Side-chain replacements in an antibody Fv designed against an AbiEii/AbiGii family protein

The target was a nucleotidyl transferase AbiEii/AbiGii toxin family protein from Gammaproteobacteria.

Target sequence: MEAVEDDYGFAAVQVVSLPDLYGGKICAALDRQHPRDLFDVKLLLDQGGLDRSVFEGFLVYLLGHPRPLNEVINPRLKPLDDVYRQEFVGMARADIPLQQLEDVRHELLTRLGQLMTDEDIRFLMAFKQGAPDWTLFPLSGADQLPAVRWKLANIQKMGADKHRQSLTLLEQALGSLRR

Starting heavy chain (HC) and light chain (LC), each numbered sequentially: VH: QVQLQESGPGLVKPSETLSLTCTVSGGFSYYGYAAVGWIRQPPGKGLEWIGSINYYENTDYNPSLKSRVTISVDTSKNQFSLKMNSMTAADTAVYYCARGGDFDLFLFFAAAFGAFDYWGQGTLVTVSS VL: QSALTQPPSVSGAPGQRVAISCTGSSANIAEYFFGHWYQQLPRTAPKLLIYGNNKRPSGVPDRFSGSQSGTSASLVITGLQPEDEADYFCQSLLINEMAAVFGTGTKVTVL

Predicted structure:
């Protein structure tokens, strides 16, 4: 399918390239941790292509992600050996050792931590508090995306105890990422 | 090719619990976060959304049905279940499962957010005394 | 929970234009109204026809088009064909209620 103009002005500028936008691939690699996603991210990292622009795209996909933010940026590392054997071996990528794909997860998290600024952290914490300051967000129009609006509405409905715990988890995850 | 198939009993007695299963087969998009929705249609009438679930087991329910509906998933079998308590004659309908928009990336297809792109054939459930 | 209101029926001769309205009352729907449209041929499951107000899935002819303004969406069929005789449903989201909602449905009759 060719690139399609979006009916949102922001989305037309940012989203036209999104079928292949690495921001979404980075989220998938951290979340489901499939060898195919990890291989794609490895190629990006090897080319030096994870820069601030790609990182800002990642932030948009992070905000709209169905998982809690802390779980995406501080993922529990999954065993990859069965999925590697069953769904990756025998593809054109079969000569990539499993250990290299496992290492991608650590390299990716390190690089994301290097790219994340204090302003990004302040924004993410305010977003999780349910009161984002969109003037701190690097891309315009993210506040209009349905997935982002849905996520914010869900956060605003959290019970007080769960919400407080989720803020602590996010703060800890951001601290771990920046180390 | 993505396919969805509903299964379960076609006849339920009043006050009993409906239990349906939706089996999803075919390829996956590794970039999407597919949600399955349950939708029903009484004979000759319109569509009513019952609820949705994603692969992370987050559920959303129609407020008018929420007190008697449970949706669950067994990701090892790609099976999604609907349970609806306290069935009445008004619950007689064709019950569909449908997949939420699962394009390459959910934010690129933010316009597809909440759409149902593939539907099962539906199963008629009759509530009869 | 609010329903999306559609006319019960519309009709047209082959080659004509028909339009179907879909109207909600929620301010939150108006802000993020994503008019999705489904075609349901007789005795079949619904099929996604339009998503995101105006986008067509692969295989849907360009004589189907959609638009949105405020709390309303519209589906337009130009060059009406006999095979377009079906029920049409809009669908949107009530974002603050975390709920999907379908329209009341419109039967299109081809004369």
């Amino acid at each position: 399918m060719e690139a399609v103009e979006d009916d949102y002005g922001f989305a037309a500028v940012q989203v036209v390239s999104l079928p292949d936008l690495y921001g979404g691939k980075i989220c998938a690699a951290l979340d489901r941790q499939h060898p195919r996603d990890l291989f794609d991210v490895k190629l990006l990292l090897d080319q030096g292509g994870l820069d601030r622009s790609v990182f800002e795209g990642f932030l948009v996909y992070l905000l709209g992600h169905p998982r809690p933010l802390n779980e995406v940026i501080n993922p529990r590392l999954k065993p990859l050996d069965d999925v590697y054997r069953q769904e990756f071996v025998g593809m054109a990528r079969a000569d990539i050792p499993l250990q290299q794909l496992e290492d991608v997860r650590h390299e990716l998290l390190t690089r994301l931590g290097q790219l994340m600024t204090d302003e990004d952290i302040r924004f993410l914490m305010a977003f999780k508090q349910g009161a984002p300051d969109w003037t701190l967000f690097p891309l315009s129009g993210a506040d209009q995306l349905p997935a982002v609006r849905w996520k914010l509405a869900n956060i605003q409905k959290m019970g007080a105890d769960k919400h407080r715990q989720s803020l602590t988890l996010l703060e800890q995850a951001l601290g771990s990422l920046r180390r | 090719q993505v396919q969805l198939q509903e299964s379960g009993p076609g006849l339920v007695k009043p006050s009993e619990t409906l239990s349906l299963t939706c089996t999803v087969s075919g390829g996956f998009s590794y970039y999407g976060y597919a949600a399955v929705g349950w939708i029903r249609q009484p004979p000759g009438k319109g569509l009513e959304w019952i609820g949705s679930i994603n692969y992370y087991e987050n559920t959303d329910y129609n407020p008018s049905l929420k007190s008697r509906v449970t949706i669950s998933v067994d990701t090892s079998k790609n099976q999604f279940s609907l349970k609806m308590n306290s069935m009445t004659a008004a619950d007689t309908a064709v019950y569909y499962c449908a997949r939420g928009g699962d394009f390459d990336l959910f934010l690129f297809f933010a316009a597809a957010f909440g759409a149902f792109d593939y539907w099962g054939q539906g199963t008629l459930v009759t509530v009869s005394s | 929970q609010s329903a999306l209101t559609q006319p019960p029926s519309v009709s047209g001769a082959p080659g004509q234009r028909v339009a179907i309205s879909c109207t909600g009352s929620s301010a939150n729907i108006a802000e993020y109204f994503f008019g999705h449209w489904y075609q349901q041929l007789p005795r079949t499951a619904p099929k996604l026809l339009i998503y995101g107000n105006n986008k067509r899935p692969s295989g849907v002819p360009d004589r189907f088009s959609g638009s949105q303004s405020g709390t309303s969406a519209s589906l337009v069929i130009t060059g009406l064909q006999p095979e377009d005789e079906a029920d049409y449903f809009c669908q949107s989201l009530l974002i603050n209620e975390m709920a999907a909602v379908f329209g009341t449905g419109t039967k299109v009759t081809v004369l």

All structures and binding effects came from computer models of the interface, and none was measured.

In round 1, with LC L93K, affinity for the target was expected to fall sharply from that of the starting design. L93, in CDR-L3, had packed against target W150, whereas the lysine variant could not be placed reliably on the target. Burying a charge beside the indole was probably costly. The starting sequence remained the working design.

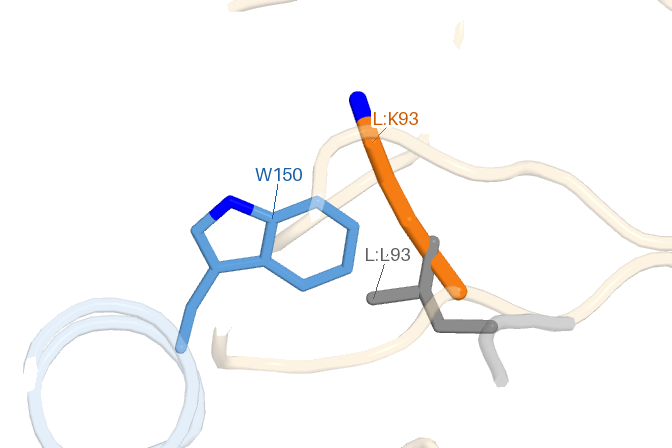
LC L93K overlaid on the earlier pose near target W150, with the old side chain in gray, the new one in orange and the target in blue. Dashes in these pictures mark polar contacts in a single prediction; the text follows the consensus of the predictions, so the two can differ.

In round 2, the predicted status of HC Y30F with HC Y31F was greatly diminished affinity. In CDR-H1, Y30 had rested against target R32, while Y31 had only grazed target A28 and R32. The variant gave no dependable binding geometry. One or both hydroxyls may have suited this polar patch, but the contacts did not explain so large an effect. Neither replacement was kept.

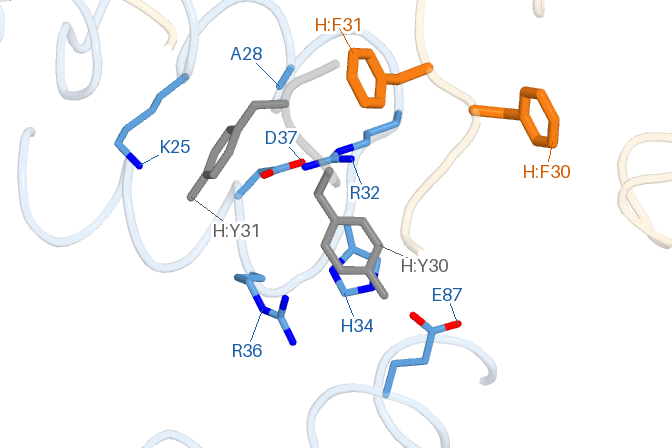
HC Y30F and Y31F overlaid on the earlier pose, with target residues including A28, R32 and R36.

Round 3 combined HC F109L and LC M98A: modelled binding improved greatly over the working design. F109, in CDR-H3, had made no consistent target contact. Leucine there packed against target Y61, G64 and A147 and formed a main-chain hydrogen bond with A147. In CDR-L3, M98 had spanned target W150, A153, N154 and K157, whereas alanine touched only W150. The Fv shifted, HC D60 gained hydrogen bonds to target W150 and N154 and packing against W150, and LC Y32 lost its packing against target P146 and R149. The smaller side chains may have allowed closer seating, although their contributions could not be separated. Both entered the working design.

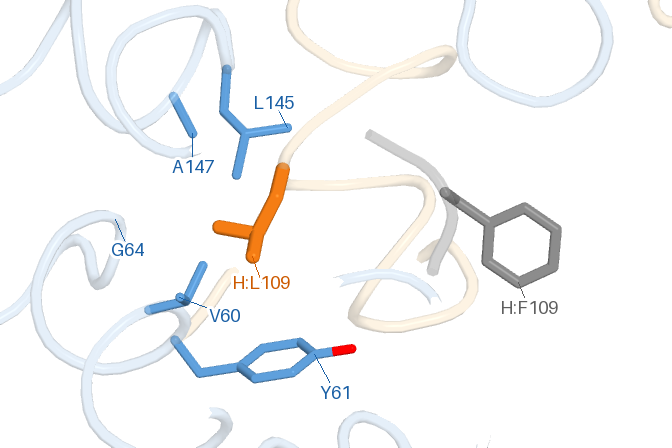
HC F109L near target V60, Y61, G64 and A147, with the old binder overlaid on the new pose.

In round 4, with HC L105I, affinity was predicted to decrease. This CDR-H3 leucine had contacted target G24 and Y61, and isoleucine retained only Y61. LC F34 also lost contact with target F10. Branching nearer the backbone probably kept the side chain from reaching the helix surface at G24. Leucine was retained.

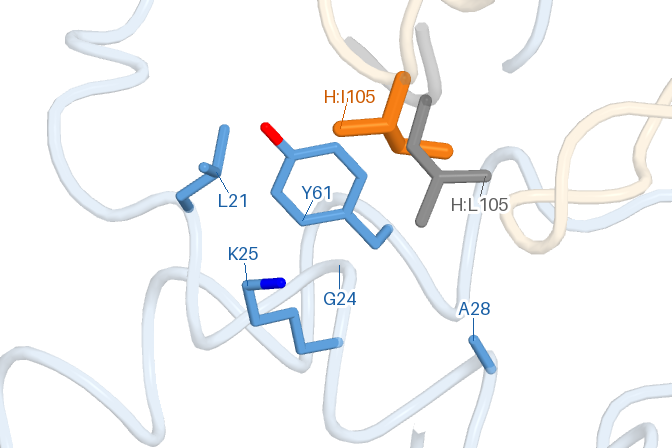
HC L105I near target G24, A28 and Y61.

In round 5, the computed status of LC F34K was affinity far below that of the working design. The CDR-L1 phenylalanine had packed against target F10 and P146, and lysine instead formed a salt bridge with target D6. In the shifted pose, LC N96 gained a hydrogen bond to target R149, but HC L105 left target G24 and Y61, and HC L109 also left Y61. The new polar contacts apparently could not compensate for the lost hydrophobic packing, and the replacement was dropped.

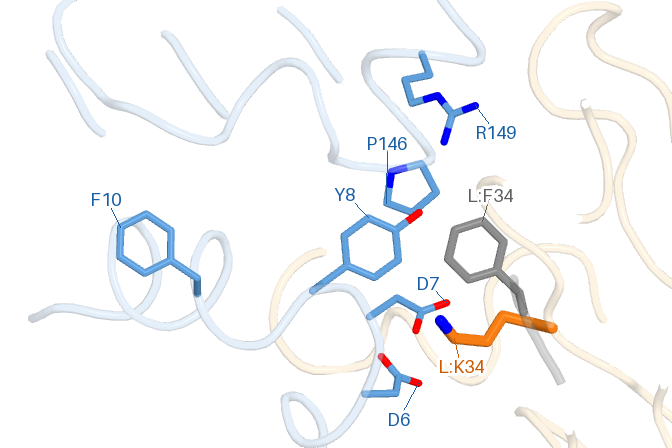
LC F34K near target D6, F10 and P146.

Round 6 tested HC D60I: predicted binding deteriorated severely. D60, in CDR-H2, had packed against target W150 and hydrogen-bonded to both W150 and N154. With isoleucine, no reliable complex emerged. An aliphatic side chain cannot accept hydrogen bonds from the indole and amide, which probably accounted for the loss. Aspartate stayed.

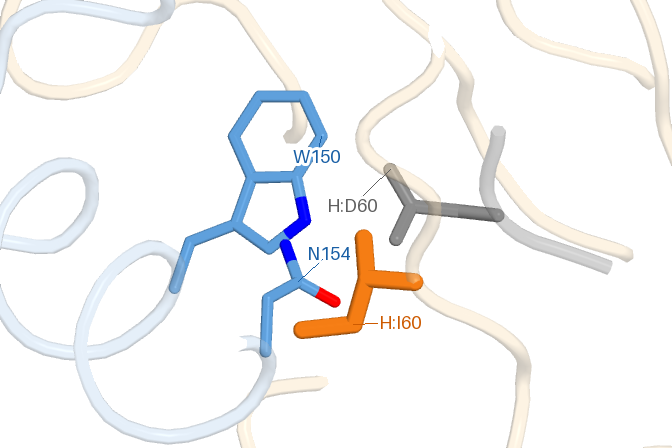
HC D60I near target W150 and N154.

In round 7, with HC Y33E and HC L107Y, affinity was expected to drop steeply. Y33, in CDR-H1, had lain against target H65 and P66, whereas glutamate only brushed target P66 and W150. In CDR-H3, L107 had just reached target D7, and tyrosine packed against target Y8. The pose moved, bringing HC F106 onto target V4 but separating HC L109 from target A147 and LC I95 from target W150. Losing the ring against H65 and P66 was a plausible cause, though neither replacement was tested alone. Both were discarded.

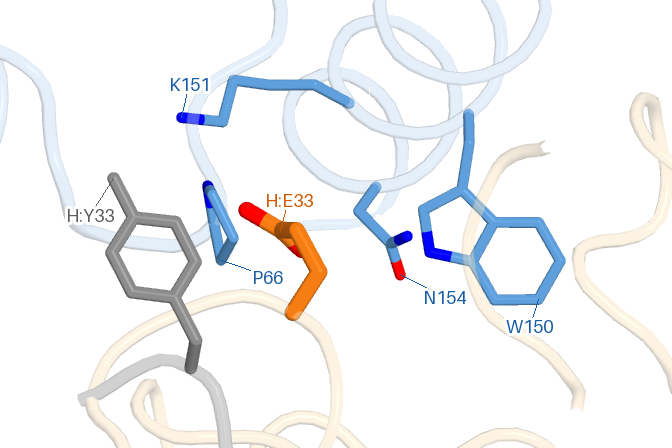
HC Y33E near target P66, W150 and N154, with the old binder overlaid on the new pose.

In round 8, the predicted status of LC F33I was diminished affinity. F33, in CDR-L1, had made only marginal contact with target R149, while isoleucine packed against target P146. However, HC D60 lost its hydrogen bond to target N154, and LC F34 lost contact with target F10. The local gain seemed to be outweighed by losses elsewhere, and phenylalanine was retained.

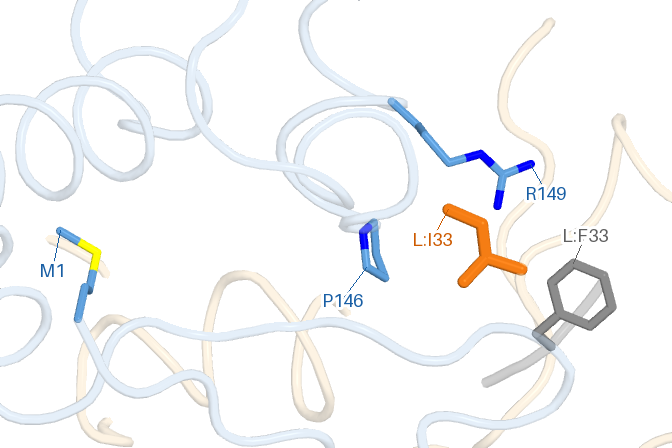
LC F33I near target P146 and R149.

Round 9 paired HC Y33Q with HC A110L: computed binding weakened relative to the working design. Glutamine gave up the tyrosine's contacts with target H65 and P66 and found no stable substitute. A110, in CDR-H3, had lightly touched target Y8, L145 and P146, while leucine grazed only Y8. The pose shifted, and LC K55 lost its packing against target D7. As in round 7, the result was consistent with a preference for a ring at HC position 33, without isolating that effect. The pair was not carried forward.

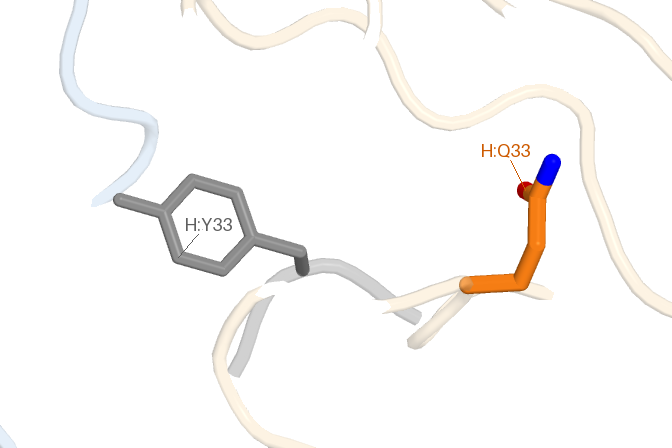
HC Y33Q with the old binder overlaid on the new pose, with no target residue close enough to be drawn.

In round 10, with HC L109N, affinity was predicted to fall substantially. Leucine had packed against target Y61, G64 and A147 while bonding to the A147 backbone, but the asparagine variant had no trustworthy placement. Asparagine is similar in size and offers the same main-chain groups, so its polarity was the likely problem in this largely nonpolar site. Leucine stayed.

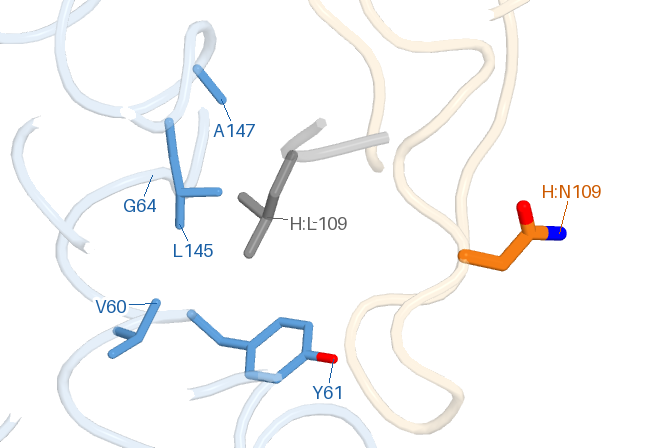
HC L109N overlaid on the earlier pose near target Y61, G64 and A147.

In round 11, the modelled status of HC F28Y with HC F113W was much lower affinity. F28, in CDR-H1, had skimmed target R32, and tyrosine packed against target V83. F113, in CDR-H3, had contacted target P146, A147 and W150, and tryptophan exchanged P146 for P66. As the Fv shifted, HC Y33 lost target H65 and LC I95 lost target W150. The larger rings may have displaced neighboring contacts, but neither could be singled out, and neither was kept.

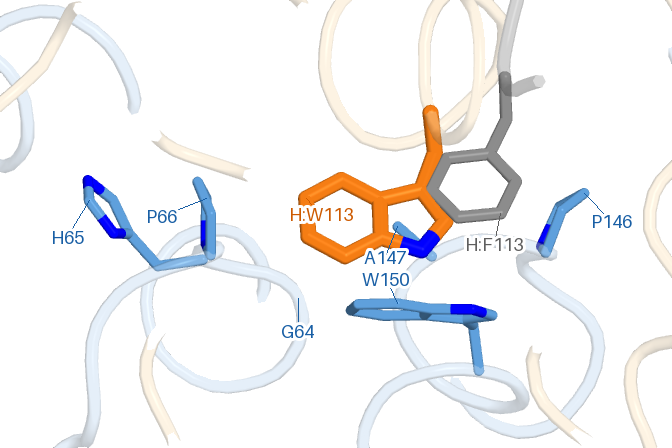
HC F113W near target P66, P146, A147 and W150.

Round 12 tested HC A110R: predicted binding improved over the working design. Where alanine had lightly touched target Y8, L145 and P146, arginine formed a salt bridge with D20, hydrogen-bonded to Y61 and packed against L145. The pose adjusted, adding contacts from HC L105 to target C27 and H65 and from HC L109 to target V60. LC F34 and K55 lost their packing against target F10 and D7, respectively. Arginine probably suited the site because its long stem and charged tip reached partners unavailable to alanine or leucine. It joined the working design.

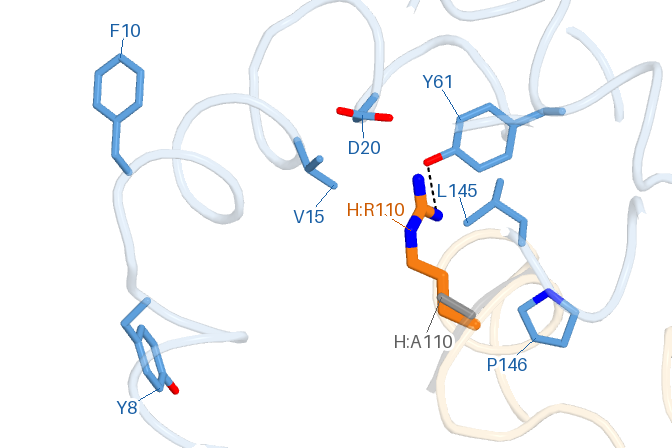
HC A110R near target D20, Y61 and L145.

In round 13, with LC A98D, affinity was expected to decrease sharply. Alanine had sat against target W150, and the aspartate variant yielded no credible arrangement. Both methionine and alanine had been accommodated here, suggesting that a carboxylate beside the indole was the difficulty. Alanine was retained.

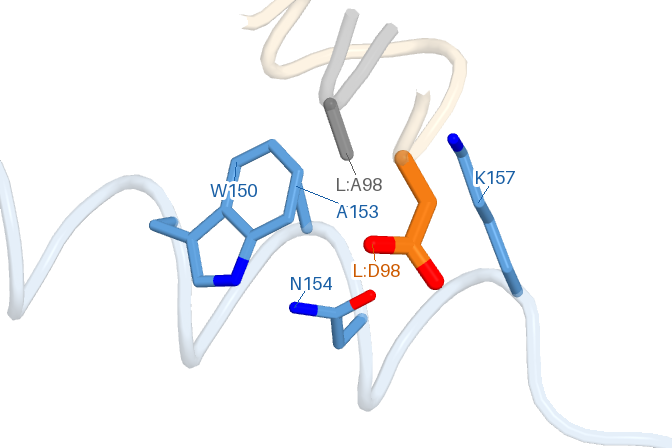
LC A98D near target W150, A153, N154 and K157.

In round 14, the predicted status of HC F28L with LC A30F was essentially unchanged affinity. Neither phenylalanine nor leucine at HC position 28 made a persistent target contact in these models. In CDR-L1, A30 had grazed target R149, and phenylalanine added only a faint contact with target Q144. HC L109 lost contact with target V60. Both replacements appeared peripheral, and the working design was left as it was.

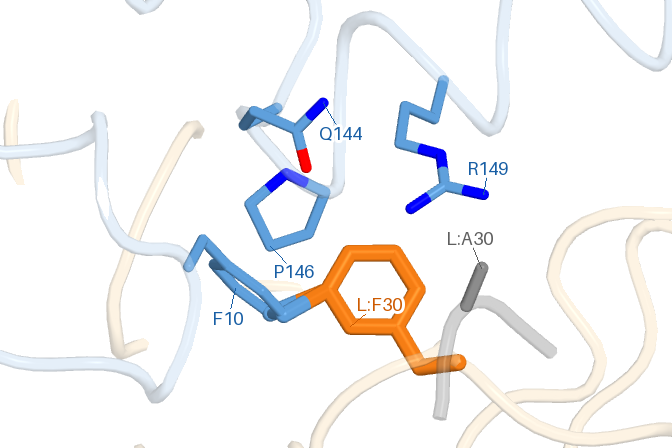
LC A30F near target Q144 and R149, with the old binder overlaid on the new pose.

Round 15 tested HC F106G: modelled binding deteriorated greatly. The CDR-H3 phenylalanine had packed against target Y61, whereas glycine only brushed target A147, and the Fv adopted a different pose. Removing the ring probably both cost an anchor and loosened the loop. The replacement was not kept.

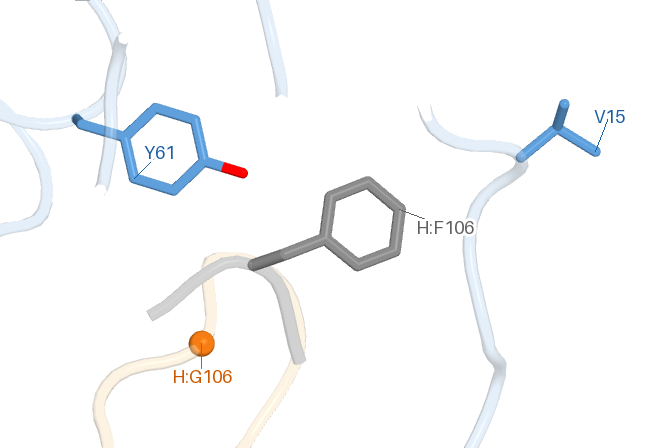
HC F106G near target V15 and Y61.

The best design overall carried HC F109L, HC A110R and LC M98A. It was predicted to bind far better than the starting design, and its interface was modelled with confidence.

Final sequences: VH: QVQLQESGPGLVKPSETLSLTCTVSGGFSYYGYAAVGWIRQPPGKGLEWIGSINYYENTDYNPSLKSRVTISVDTSKNQFSLKMNSMTAADTAVYYCARGGDFDLFLFLRAAFGAFDYWGQGTLVTVSS VL: QSALTQPPSVSGAPGQRVAISCTGSSANIAEYFFGHWYQQLPRTAPKLLIYGNNKRPSGVPDRFSGSQSGTSASLVITGLQPEDEADYFCQSLLINEAAAVFGTGTKVTVL

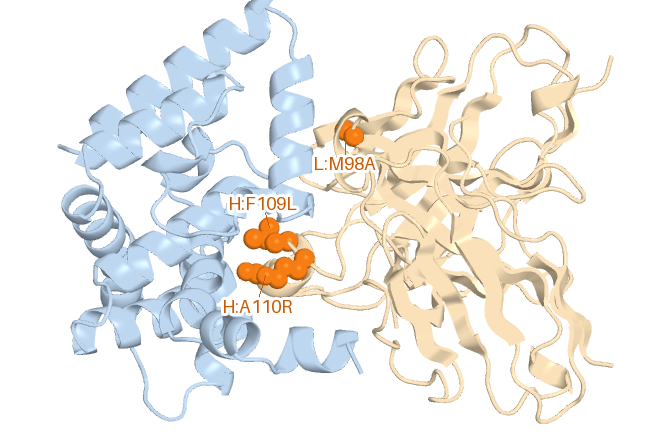
The final complex, with the target in pale blue, the binder in pale orange and side chains that differ from the start as orange spheres.

Overall, the predictions favored hydrophobic packing around target Y61 and W150, supported by specific polar contacts. Around Y61, they favored leucine at HC 105 and 109, phenylalanine at HC 106, and arginine at HC 110 reaching target D20. Around W150, they favored nonpolar side chains at LC 93, LC 98 and HC 113, with aspartate at HC 60 accepting hydrogen bonds from target W150 and N154. Support for the tyrosines at HC 30, 31 and 33, for phenylalanine at HC 113 and for alanine over methionine at LC 98 came only from paired replacements. The models disfavored charge at LC 93 or 98, a polar side chain at HC 109, isoleucine at HC 60, HC 105 or LC 33, and lysine at LC 34. New contacts generally did not help when the binder's hold on the Y61 or W150 region loosened in exchange.